The starting design was an antibody Fv set against a DUF7480 domain-containing protein from Enterobacterales.

Target sequence: MVLRRGITRGMLLLASLLALTGCPGSGDRLRPDETTSVRRTANNEVCFAVHNAQDYQPVFISINPRAIPPSKQKYFLRPPLTVKDAQLCIPSSFYTFASDGQFIVKYILKSRTQSVPTRSVVVGVEVSKGEIYAFPLANNEITR

Starting design: VH: QVQLQESGPGLVKPSQTLSLTCSFSGFSATSAYYLIGWIRQPSGKGLEWLAYIYLIGEKHYNPSLKSRLTISKDTSKNQVSLKITSVTAADTAVYFCARGNFFYFDYWGQGTLVTVSS VL: DIQMTQSTSSLSASVGDRVTITCRASQRIEQPVAWYQQKPGKAVKLLIYYDVVLASGVPSRFSGSGSGTDYTLTISSLQQEDFATYFCQQSQNDRYTFGQGTKLEIK

Predicted starting complex, target first:
Amino acid sequence: MVLRRGITRGMLLLASLLALTGCPGSGDRLRPDETTSVRRTANNEVCFAVHNAQDYQPVFISINPRAIPPSKQKYFLRPPLTVKDAQLCIPSSFYTFASDGQFIVKYILKSRTQSVPTRSVVVGVEVSKGEIYAFPLANNEITR
Amino acid sequence: QVQLQESGPGLVKPSQTLSLTCSFSGFSATSAYYLIGWIRQPSGKGLEWLAYIYLIGEKHYNPSLKSRLTISKDTSKNQVSLKITSVTAADTAVYFCARGNFFYFDYWGQGTLVTVSS
Amino acid sequence: DIQMTQSTSSLSASVGDRVTITCRASQRIEQPVAWYQQKPGKAVKLLIYYDVVLASGVPSRFSGSGSGTDYTLTISSLQQEDFATYFCQQSQNDRYTFGQGTKLEIK
Repeated sequence: MVLRRGITRGMLLLASLLALTGCPGSGDRLRPDETTSVRRTANNEVCFAVHNAQDYQPVFISINPRAIPPSKQKYFLRPPLTVKDAQLCIPSSFYTFASDGQFIVKYILKSRTQSVPTRSVVVGVEVSKGEIYAFPLANNEITR
Repeated sequence: QVQLQESGPGLVKPSQTLSLTCSFSGFSATSAYYLIGWIRQPSGKGLEWLAYIYLIGEKHYNPSLKSRLTISKDTSKNQVSLKITSVTAADTAVYFCARGNFFYFDYWGQGTLVTVSS
Repeated sequence: DIQMTQSTSSLSASVGDRVTITCRASQRIEQPVAWYQQKPGKAVKLLIYYDVVLASGVPSRFSGSGSGTDYTLTISSLQQEDFATYFCQQSQNDRYTFGQGTKLEIK
């Protein structure tokens, strides 16, 4: 049964169906960016909680210092990363949050098996003296 | 809701400067994420990107046209403007403004026709 | 410059058909491809971005695929409202270039 991994059958499918059919009229609403928590693990990975993960996996990730100009920002299509145990973890071999400072992490999650809307997640990440924290981004840095 | 509307002169004579304005609403004029781009479409032909400006100010131009193009923004009016100098009949097209990022444009205006004719 | 070629300029199909529209880049691209729908008198509409991601409000019958030089837009069961012109777009080398368009017409 392909839905065993935790699609919340009624609610998620209903919401997905409504989103896919759209609500034409006085303008479609943009999907707001989600945000989430961040932590560093004992083996020095940086992990983001993924709420209602089900079978969503990343198809895009962008990790940049906050101050970098938009034209110099880097990204990865189909990153070699996996949502596992309701977390998206970034090993240091993929990206190193090496220096103190603020970063913006953005990723797009897509269900592997269901025709449901993608999810956009944006997290402000601060690194200070080895500690890592999520912080609120400015209104002009997110899609509402 | 997101809206973009182009305005322009309709008719411009050869050698003059074409000025276009994109008025937008429904999103932050100071967004650190979005840009406004200008794309044109000559009758019966494909789309040609002209320029874009990030709402935080960084500008980029199609290199083949760069010497003739100027893009600017007026944040207080929610407007982005494009000027094309020394126009010829080849500049006759429908001109669109669109919101997006450097990968794609997610909302487009309806377009405004500009004809260059003596 | 990277040219995007849509080898079929016009394609006739019936409601319910599965339709595939192709786009070929003149060289390998590593930046994402987007797909657009254009109808007369309507604003251009984004359908697909990041090669495979459906834009908000786009029906699930649309899908994108491909990599490198070959990209496709698929409509799994054509509806009356899908008759339009479709364009692909790439953004590599600091330039946006668009395919010439494929007009999808009712048979």

Numbering runs sequentially along each chain, and residues without a heavy-chain or light-chain label belong to the target. CDR-H1 hydrogen-bonded to Asn140, Lys106 and Thr143, while CDR-H2 met the helical Pro70 and Ser71. CDR-H3 and the light-chain loops covered a largely hydrophobic surface of Phe60, Tyr75, Leu77 and Ile108, and light-chain Asp51 paired with Arg78.

All structures and outcomes here were computed, not measured in an assay. Each mutant was built on and compared with the baseline, the best design up to that point.

## Mutant 1

In silico, changing heavy-chain Glu58 to Met and light-chain Tyr50 to Met lowered affinity. The heavy-chain methionine traded a hydrogen bond to Ser71 for packing on Pro70. The light-chain methionine still lay against Phe60 and Leu77 but lost Ile108, which the broader ring had reached. Either loss could have mattered, and neither change was kept.

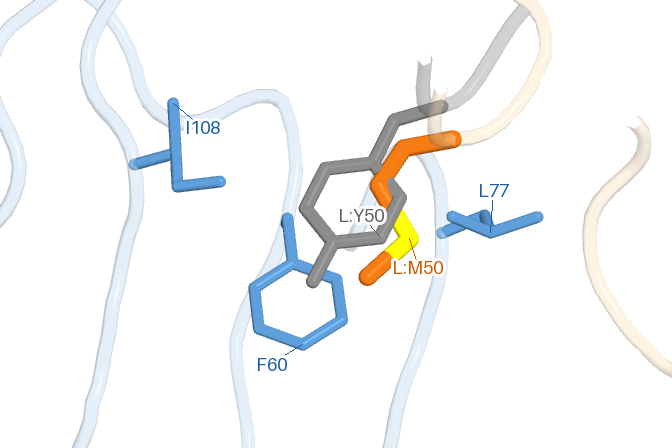
Light-chain Tyr50 to Met beside Phe60, Leu77 and Ile108, with the old side chain gray, the new one orange and the target blue. Each close-up shows one of several predicted models, with close polar atoms joined by dashes; the text goes by what most predictions agree on, which may be fewer bonds.

## Mutant 2

With heavy-chain Phe102 changed to Lys, the predicted hold on the target was far stronger. The phenylalanine had rested on Tyr75, whereas the lysine hydrogen-bonded to the backbone of Ser71 and Gln73. Backbone carbonyls accept hydrogen bonds that a phenyl ring cannot donate, which probably explained the gain. This mutant became the baseline.

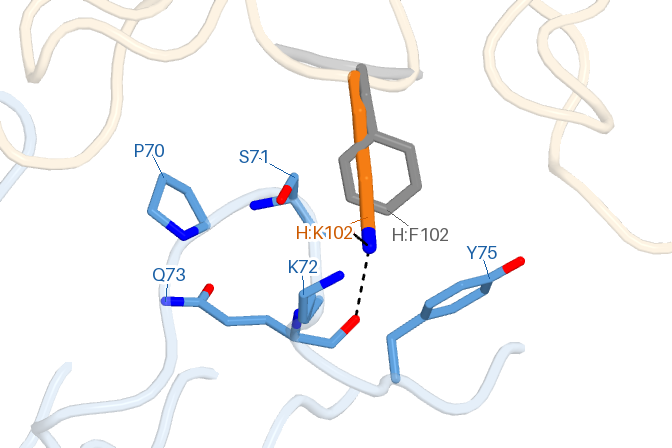
Heavy-chain Phe102 to Lys, with Ser71, Gln73 and Tyr75.

## Mutant 3

Changing heavy-chain Tyr33 to Asn and light-chain Gln31 to Thr was expected to give stronger binding than the baseline. The tyrosine by now only grazed the target, as did its replacement, and the threonine gave up the glutamine's hydrogen bond and packing with Tyr75. Heavy-chain Ala32 gained packing against Glu141, but the contacts did not readily explain the improvement. Both changes were carried forward.

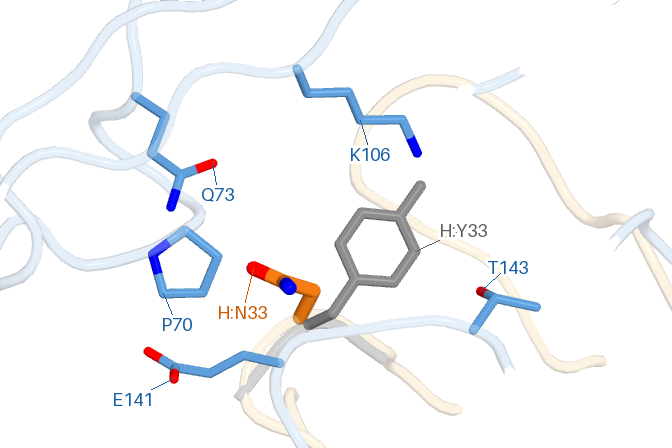
Heavy-chain Tyr33 to Asn, with Pro70, Gln73, Lys106 and Glu141.

## Mutant 4

The light-chain Pro32 to Asn mutant was predicted to lose affinity. The proline ring had nestled against Tyr75 and Leu77, while asparagine merely brushed Leu77. A polar amide seemed a poor match for this nonpolar patch, and proline stayed.

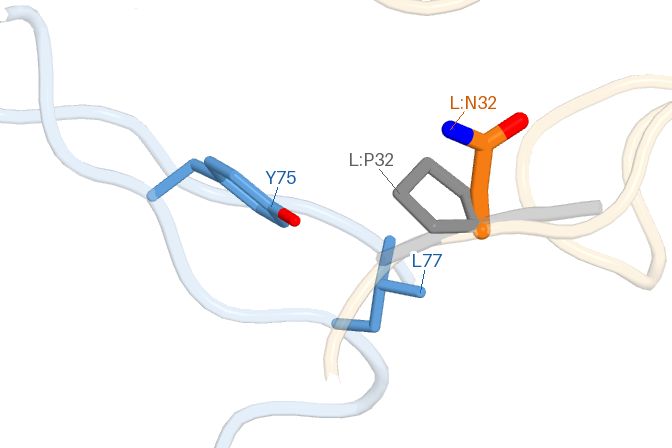
Light-chain Pro32 to Asn beside Tyr75 and Leu77.

## Mutant 5

In silico, three heavy-chain changes, Ala32 to Tyr, Lys102 to Arg and Tyr104 to Phe, together raised affinity. The new tyrosine preserved the backbone hydrogen bond with Asn140, added bonds to the backbone of Ala67 and Ile68, and leaned on Pro70. The arginine kept the bond to the Gln73 backbone and exchanged the one to Ser71 for packing on Ser71 and Tyr75. The phenylalanine met hydrophobic Leu30, where its predecessor had made no lasting contact.

Hydrogen bonds also appeared from heavy-chain Asn33 to Gln73 and from the light-chain Ser56 backbone to Arg29. No single change could be credited, and all three entered the baseline.

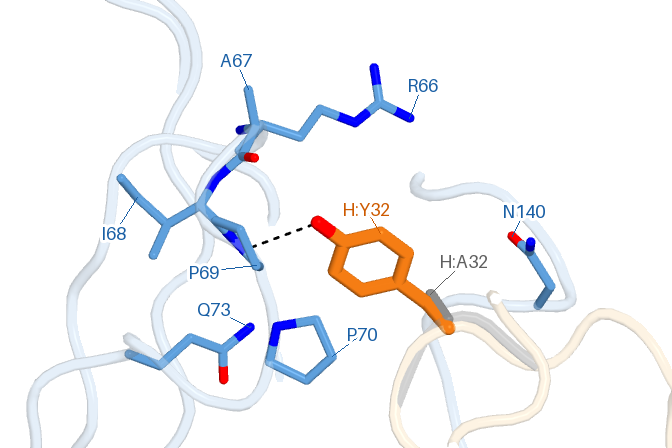
Heavy-chain Ala32 to Tyr, with Ala67, Ile68, Pro70 and Asn140.

## Mutant 6

With heavy-chain Tyr32 changed to Trp, the modelled hold was essentially unchanged. Tryptophan kept the Pro70 packing and the Asn140 backbone bond and reached Glu141. The bonds to Ala67 and Ile68 disappeared, as did that from heavy-chain Asn33 to Gln73, suggesting that they were dispensable or offset by packing. The baseline kept tyrosine.

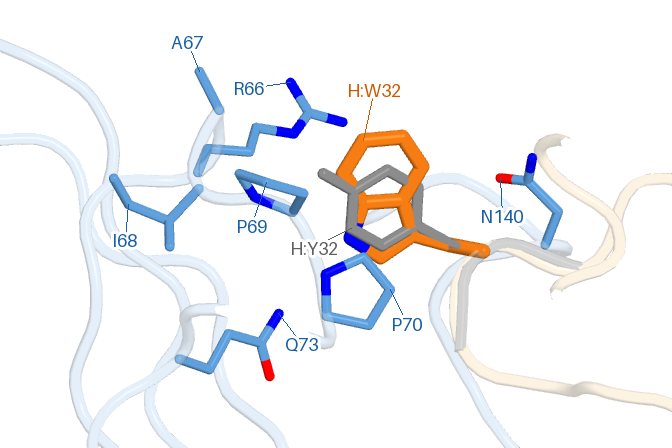
Heavy-chain Tyr32 to Trp, with Ala67, Ile68, Pro70 and Asn140.

## Mutant 7

Changing heavy-chain Ser31 to Asn and heavy-chain Tyr32 to Arg gave predicted binding on par with the baseline. The serine had only skimmed Asn140, but asparagine packed there and bonded to the Ile142 backbone. Arginine held on to Asn140 while surrendering Ala67, Ile68 and Pro70, and heavy-chain Asn33 switched its bond from Gln73 to the Glu141 backbone. Gains and losses may have cancelled, and neither change was adopted.

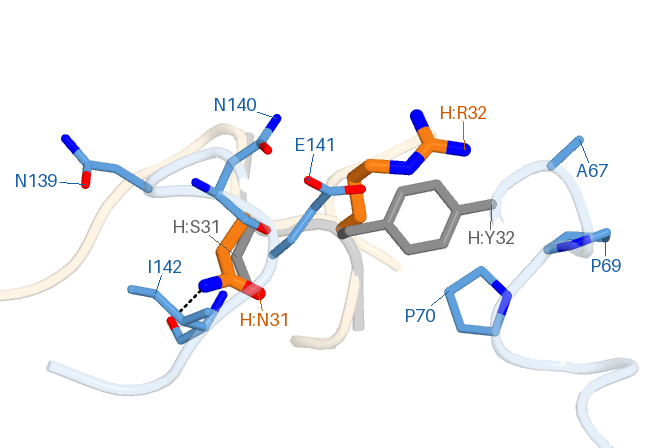
Heavy-chain Ser31 to Asn and Tyr32 to Arg, with target Pro70, Asn140 and Ile142.

## Mutant 8

The mutant combining heavy-chain Tyr32 to Gln and light-chain Ser56 to Glu was expected to keep the baseline's affinity. Glutamine retained the Asn140 backbone bond and lay against Asn140 and Glu141 in place of the tyrosine's other contacts, while heavy-chain Asn33 lost its bond to Gln73. Glutamate maintained the serine's contacts with Arg29 and added a salt bridge to Arg31. Despite that charge match there was no net benefit, and the baseline stood.

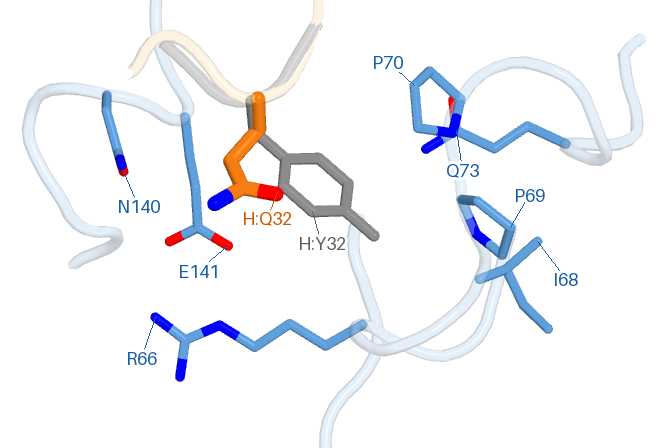
Heavy-chain Tyr32 to Gln, with Pro70, Asn140 and Glu141.

## Mutant 9

In silico, heavy-chain Thr30 to Ser with heavy-chain Tyr32 to Arg left affinity about the same. Both positions still bonded to Asn140 through their backbones, which probably explained the tolerance. Arginine packed on Glu141 instead of Pro70 and lacked the bonds to Ala67 and Ile68, and heavy-chain Asn33 again turned from Gln73 to Glu141. Neither change was kept.

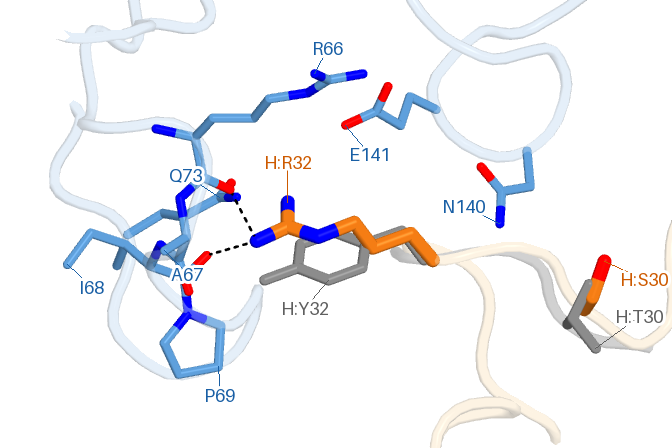
Heavy-chain Thr30 to Ser and Tyr32 to Arg, with target Ala67, Ile68, Asn140 and Glu141.

## Mutant 10

With light-chain Asp51 changed to Gln and light-chain Val52 to Glu, the predicted hold was much as before. Glutamine lost the salt bridge to Arg78, but the neighboring glutamate bridged both Arg78 and Lys110 while still touching Val59. The negative charge had apparently moved one position and gone on serving this basic patch. Elsewhere, two light-chain backbone bonds formed to Tyr75 and Arg78, and heavy-chain Arg102 slipped off Tyr75. The baseline was retained.

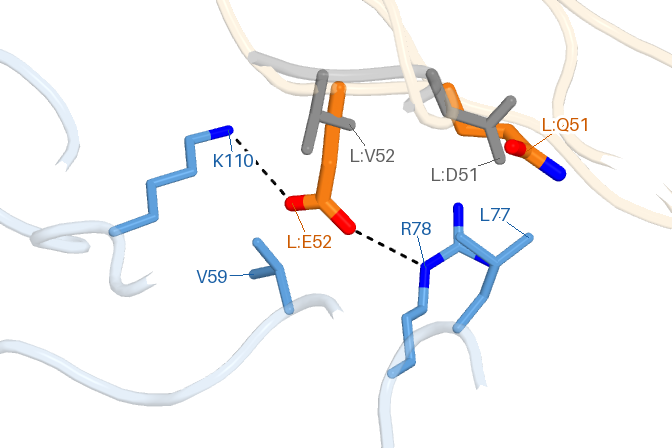
Light-chain Asp51 to Gln and Val52 to Glu, with target Val59, Arg78 and Lys110.

## Mutant 11

The heavy-chain changes Asn33 to Gln, Glu58 to His and Asp106 to Trp were expected to give far weaker binding than the baseline. Glutamine lost the bond to Gln73 and histidine the bond to Ser71. Tryptophan stayed on Leu30 and bonded to Asp28, but left Arg29, whose positive charge may have suited aspartate. Heavy-chain Thr30 also lost its bond to Asn140, and heavy-chain Tyr32 its bonds to Ala67 and Ile68, hinting at a wider disturbance. The cause could not be isolated, and all three changes were dropped.

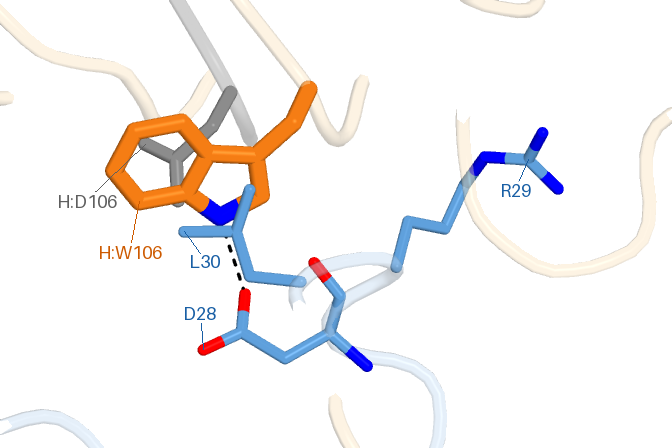
Heavy-chain Asp106 to Trp beside Asp28, Arg29 and Leu30.

## Mutant 12

The mutant with heavy-chain changes Tyr32 to Ala, Phe104 to Trp and Asp106 to Ile was predicted to lose a great deal of affinity. Alanine scarcely reached Pro70 or Asn140, and tryptophan, perhaps too bulky, made only glancing contact with Leu30. Isoleucine still packed against Arg29 and Leu30. Although heavy-chain Tyr34 gained a bond to Asp28, CDR-H1 lost its bond to Gln73 and both backbone bonds to Asn140. Alanine had supported the Asn140 bonds in the starting design, so the combination may have been responsible. It was discarded.

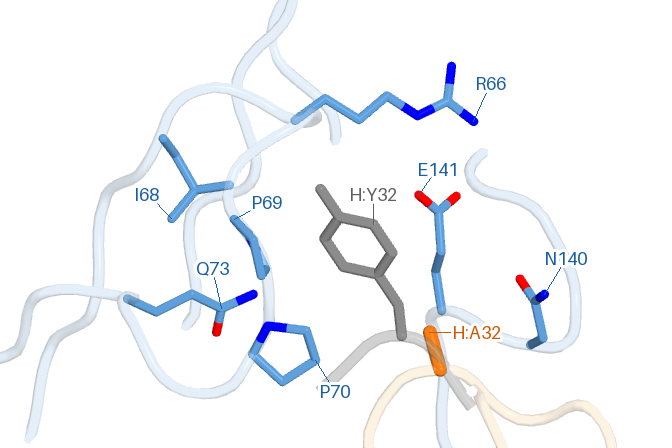
Heavy-chain Tyr32 to Ala, with Ile68, Pro70 and Asn140.

## Mutant 13

In silico, heavy-chain Tyr32 to Trp with heavy-chain Tyr107 to Arg did not appreciably alter affinity. Tryptophan behaved as in mutant 6. Arginine kept the packing on Gly27, bonded to its backbone and reached Arg29, but heavy-chain Arg99 lost its salt bridge with Asp28. The exchange appeared even, and the baseline stood.

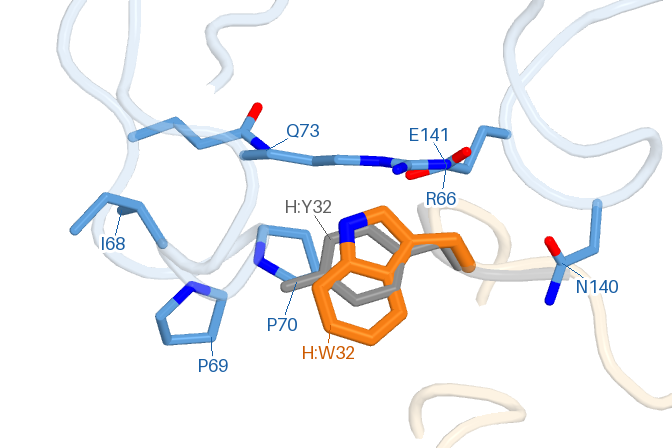
Heavy-chain Tyr32 to Trp, with Pro70, Asn140 and Glu141.

## Mutant 14

With heavy-chain Thr30 changed to Tyr, the computed hold stayed level. The bond to Asn140 survived, plausibly because it used only the antibody's backbone. Heavy-chain Asn33 lost its bond to Gln73, while the light-chain Glu30 backbone gained one to Tyr75. Threonine was retained.

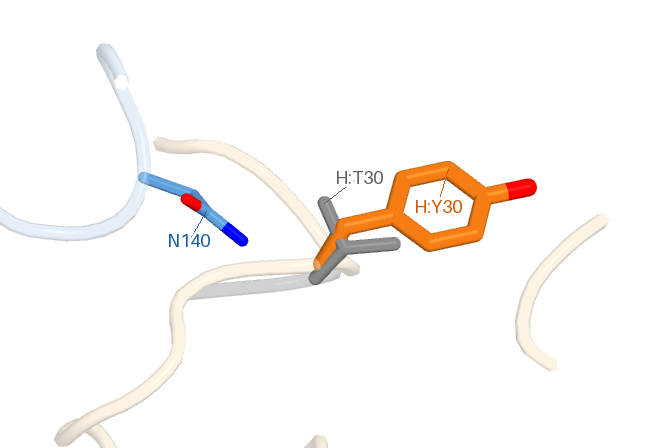
Heavy-chain Thr30 to Tyr beside Asn140.

## Mutant 15

Changing heavy-chain Tyr34 to Gln and heavy-chain Arg102 to Phe gave weaker predicted binding than the baseline. The tyrosine had only brushed Leu30 and Thr143, and glutamine found no stable partner. Phenylalanine remained against Ser71 but lost the Tyr75 packing and the Gln73 backbone bond. Mutant 2 pointed to the missing donor as the likelier cause, though both changes may have contributed. Neither was kept.

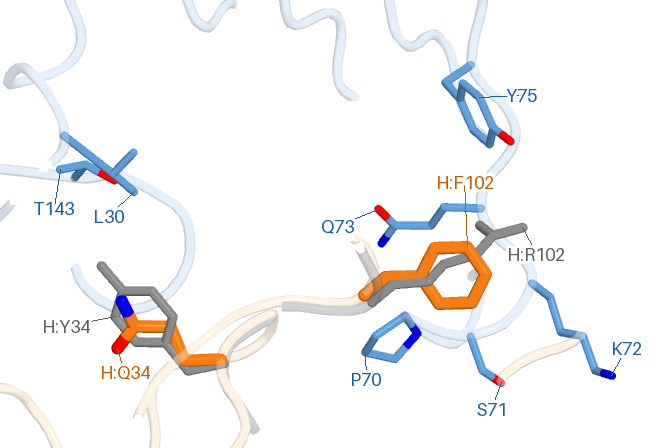
Heavy-chain Tyr34 to Gln and Arg102 to Phe, with target Leu30, Ser71, Gln73 and Tyr75.

## Mutant 16

The mutant combining light-chain Asp51 to Glu and light-chain Ser56 to Thr was expected to keep the baseline's affinity. Glutamate preserved the Arg78 salt bridge, and threonine kept the Arg29 contacts while adding a bond to its backbone. Conserved chemistry probably explained the tie, and neither change was adopted.

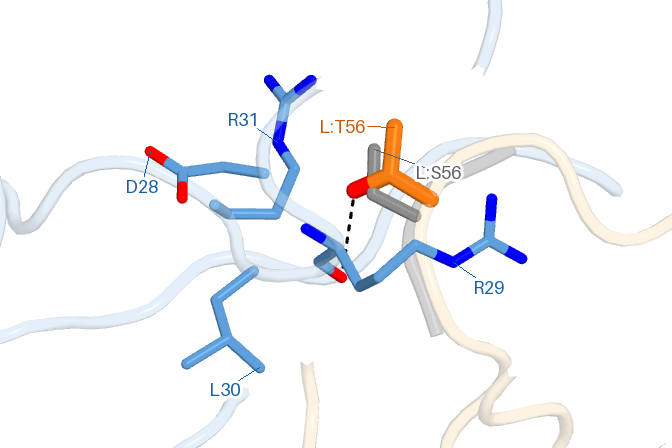
Light-chain Ser56 to Thr beside Asp28, Arg29 and Arg31, with the old binder laid onto the new pose.

## The resulting design

Mutant 5 was the best overall, with far stronger predicted binding than the start and a confidently modelled interface. It carried heavy-chain Tyr32, Asn33, Arg102 and Phe104, together with light-chain Thr31.

Final design: VH: QVQLQESGPGLVKPSQTLSLTCSFSGFSATSYNYLIGWIRQPSGKGLEWLAYIYLIGEKHYNPSLKSRLTISKDTSKNQVSLKITSVTAADTAVYFCARGNRFFFDYWGQGTLVTVSS VL: DIQMTQSTSSLSASVGDRVTITCRASQRIETPVAWYQQKPGKAVKLLIYYDVVLASGVPSRFSGSGSGTDYTLTISSLQQEDFATYFCQQSQNDRYTFGQGTKLEIK

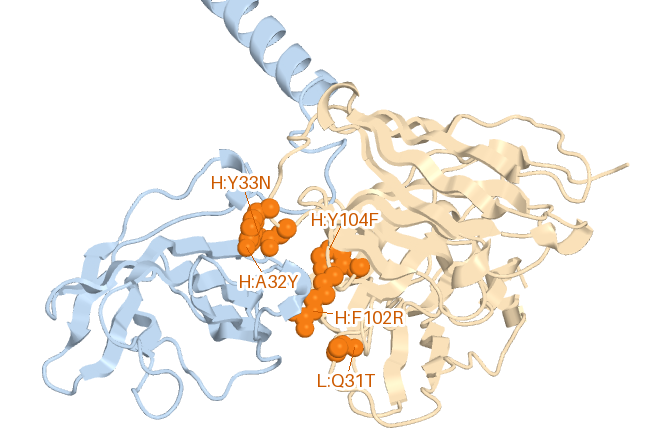
The final complex, with the target pale blue, the binder pale orange and side chains that differ from the start as orange spheres.

The predictions most clearly favored a long, basic hydrogen-bond donor, Lys or Arg, at heavy-chain position 102, facing the target backbone around Gln73. They also favored nonpolar packing from light-chain Pro32 on Leu77. Evidence from combined changes, and thus less certain, supported light-chain Tyr50 over Phe60, Leu77 and Ile108, heavy-chain Phe104 on Leu30, heavy-chain Glu58 at Ser71 and heavy-chain Asp106 beside Arg29.

Heavy-chain positions 30 and 32 accepted varied side chains while their backbone bonds to Asn140 survived, and both large predicted losses disturbed that anchor. An acid at light-chain position 51 or 52 could serve Arg78. The predictions argued against Phe at heavy-chain position 102, Asn at light-chain position 32, and the combinations that placed a bulky hydrophobic residue at heavy-chain position 106.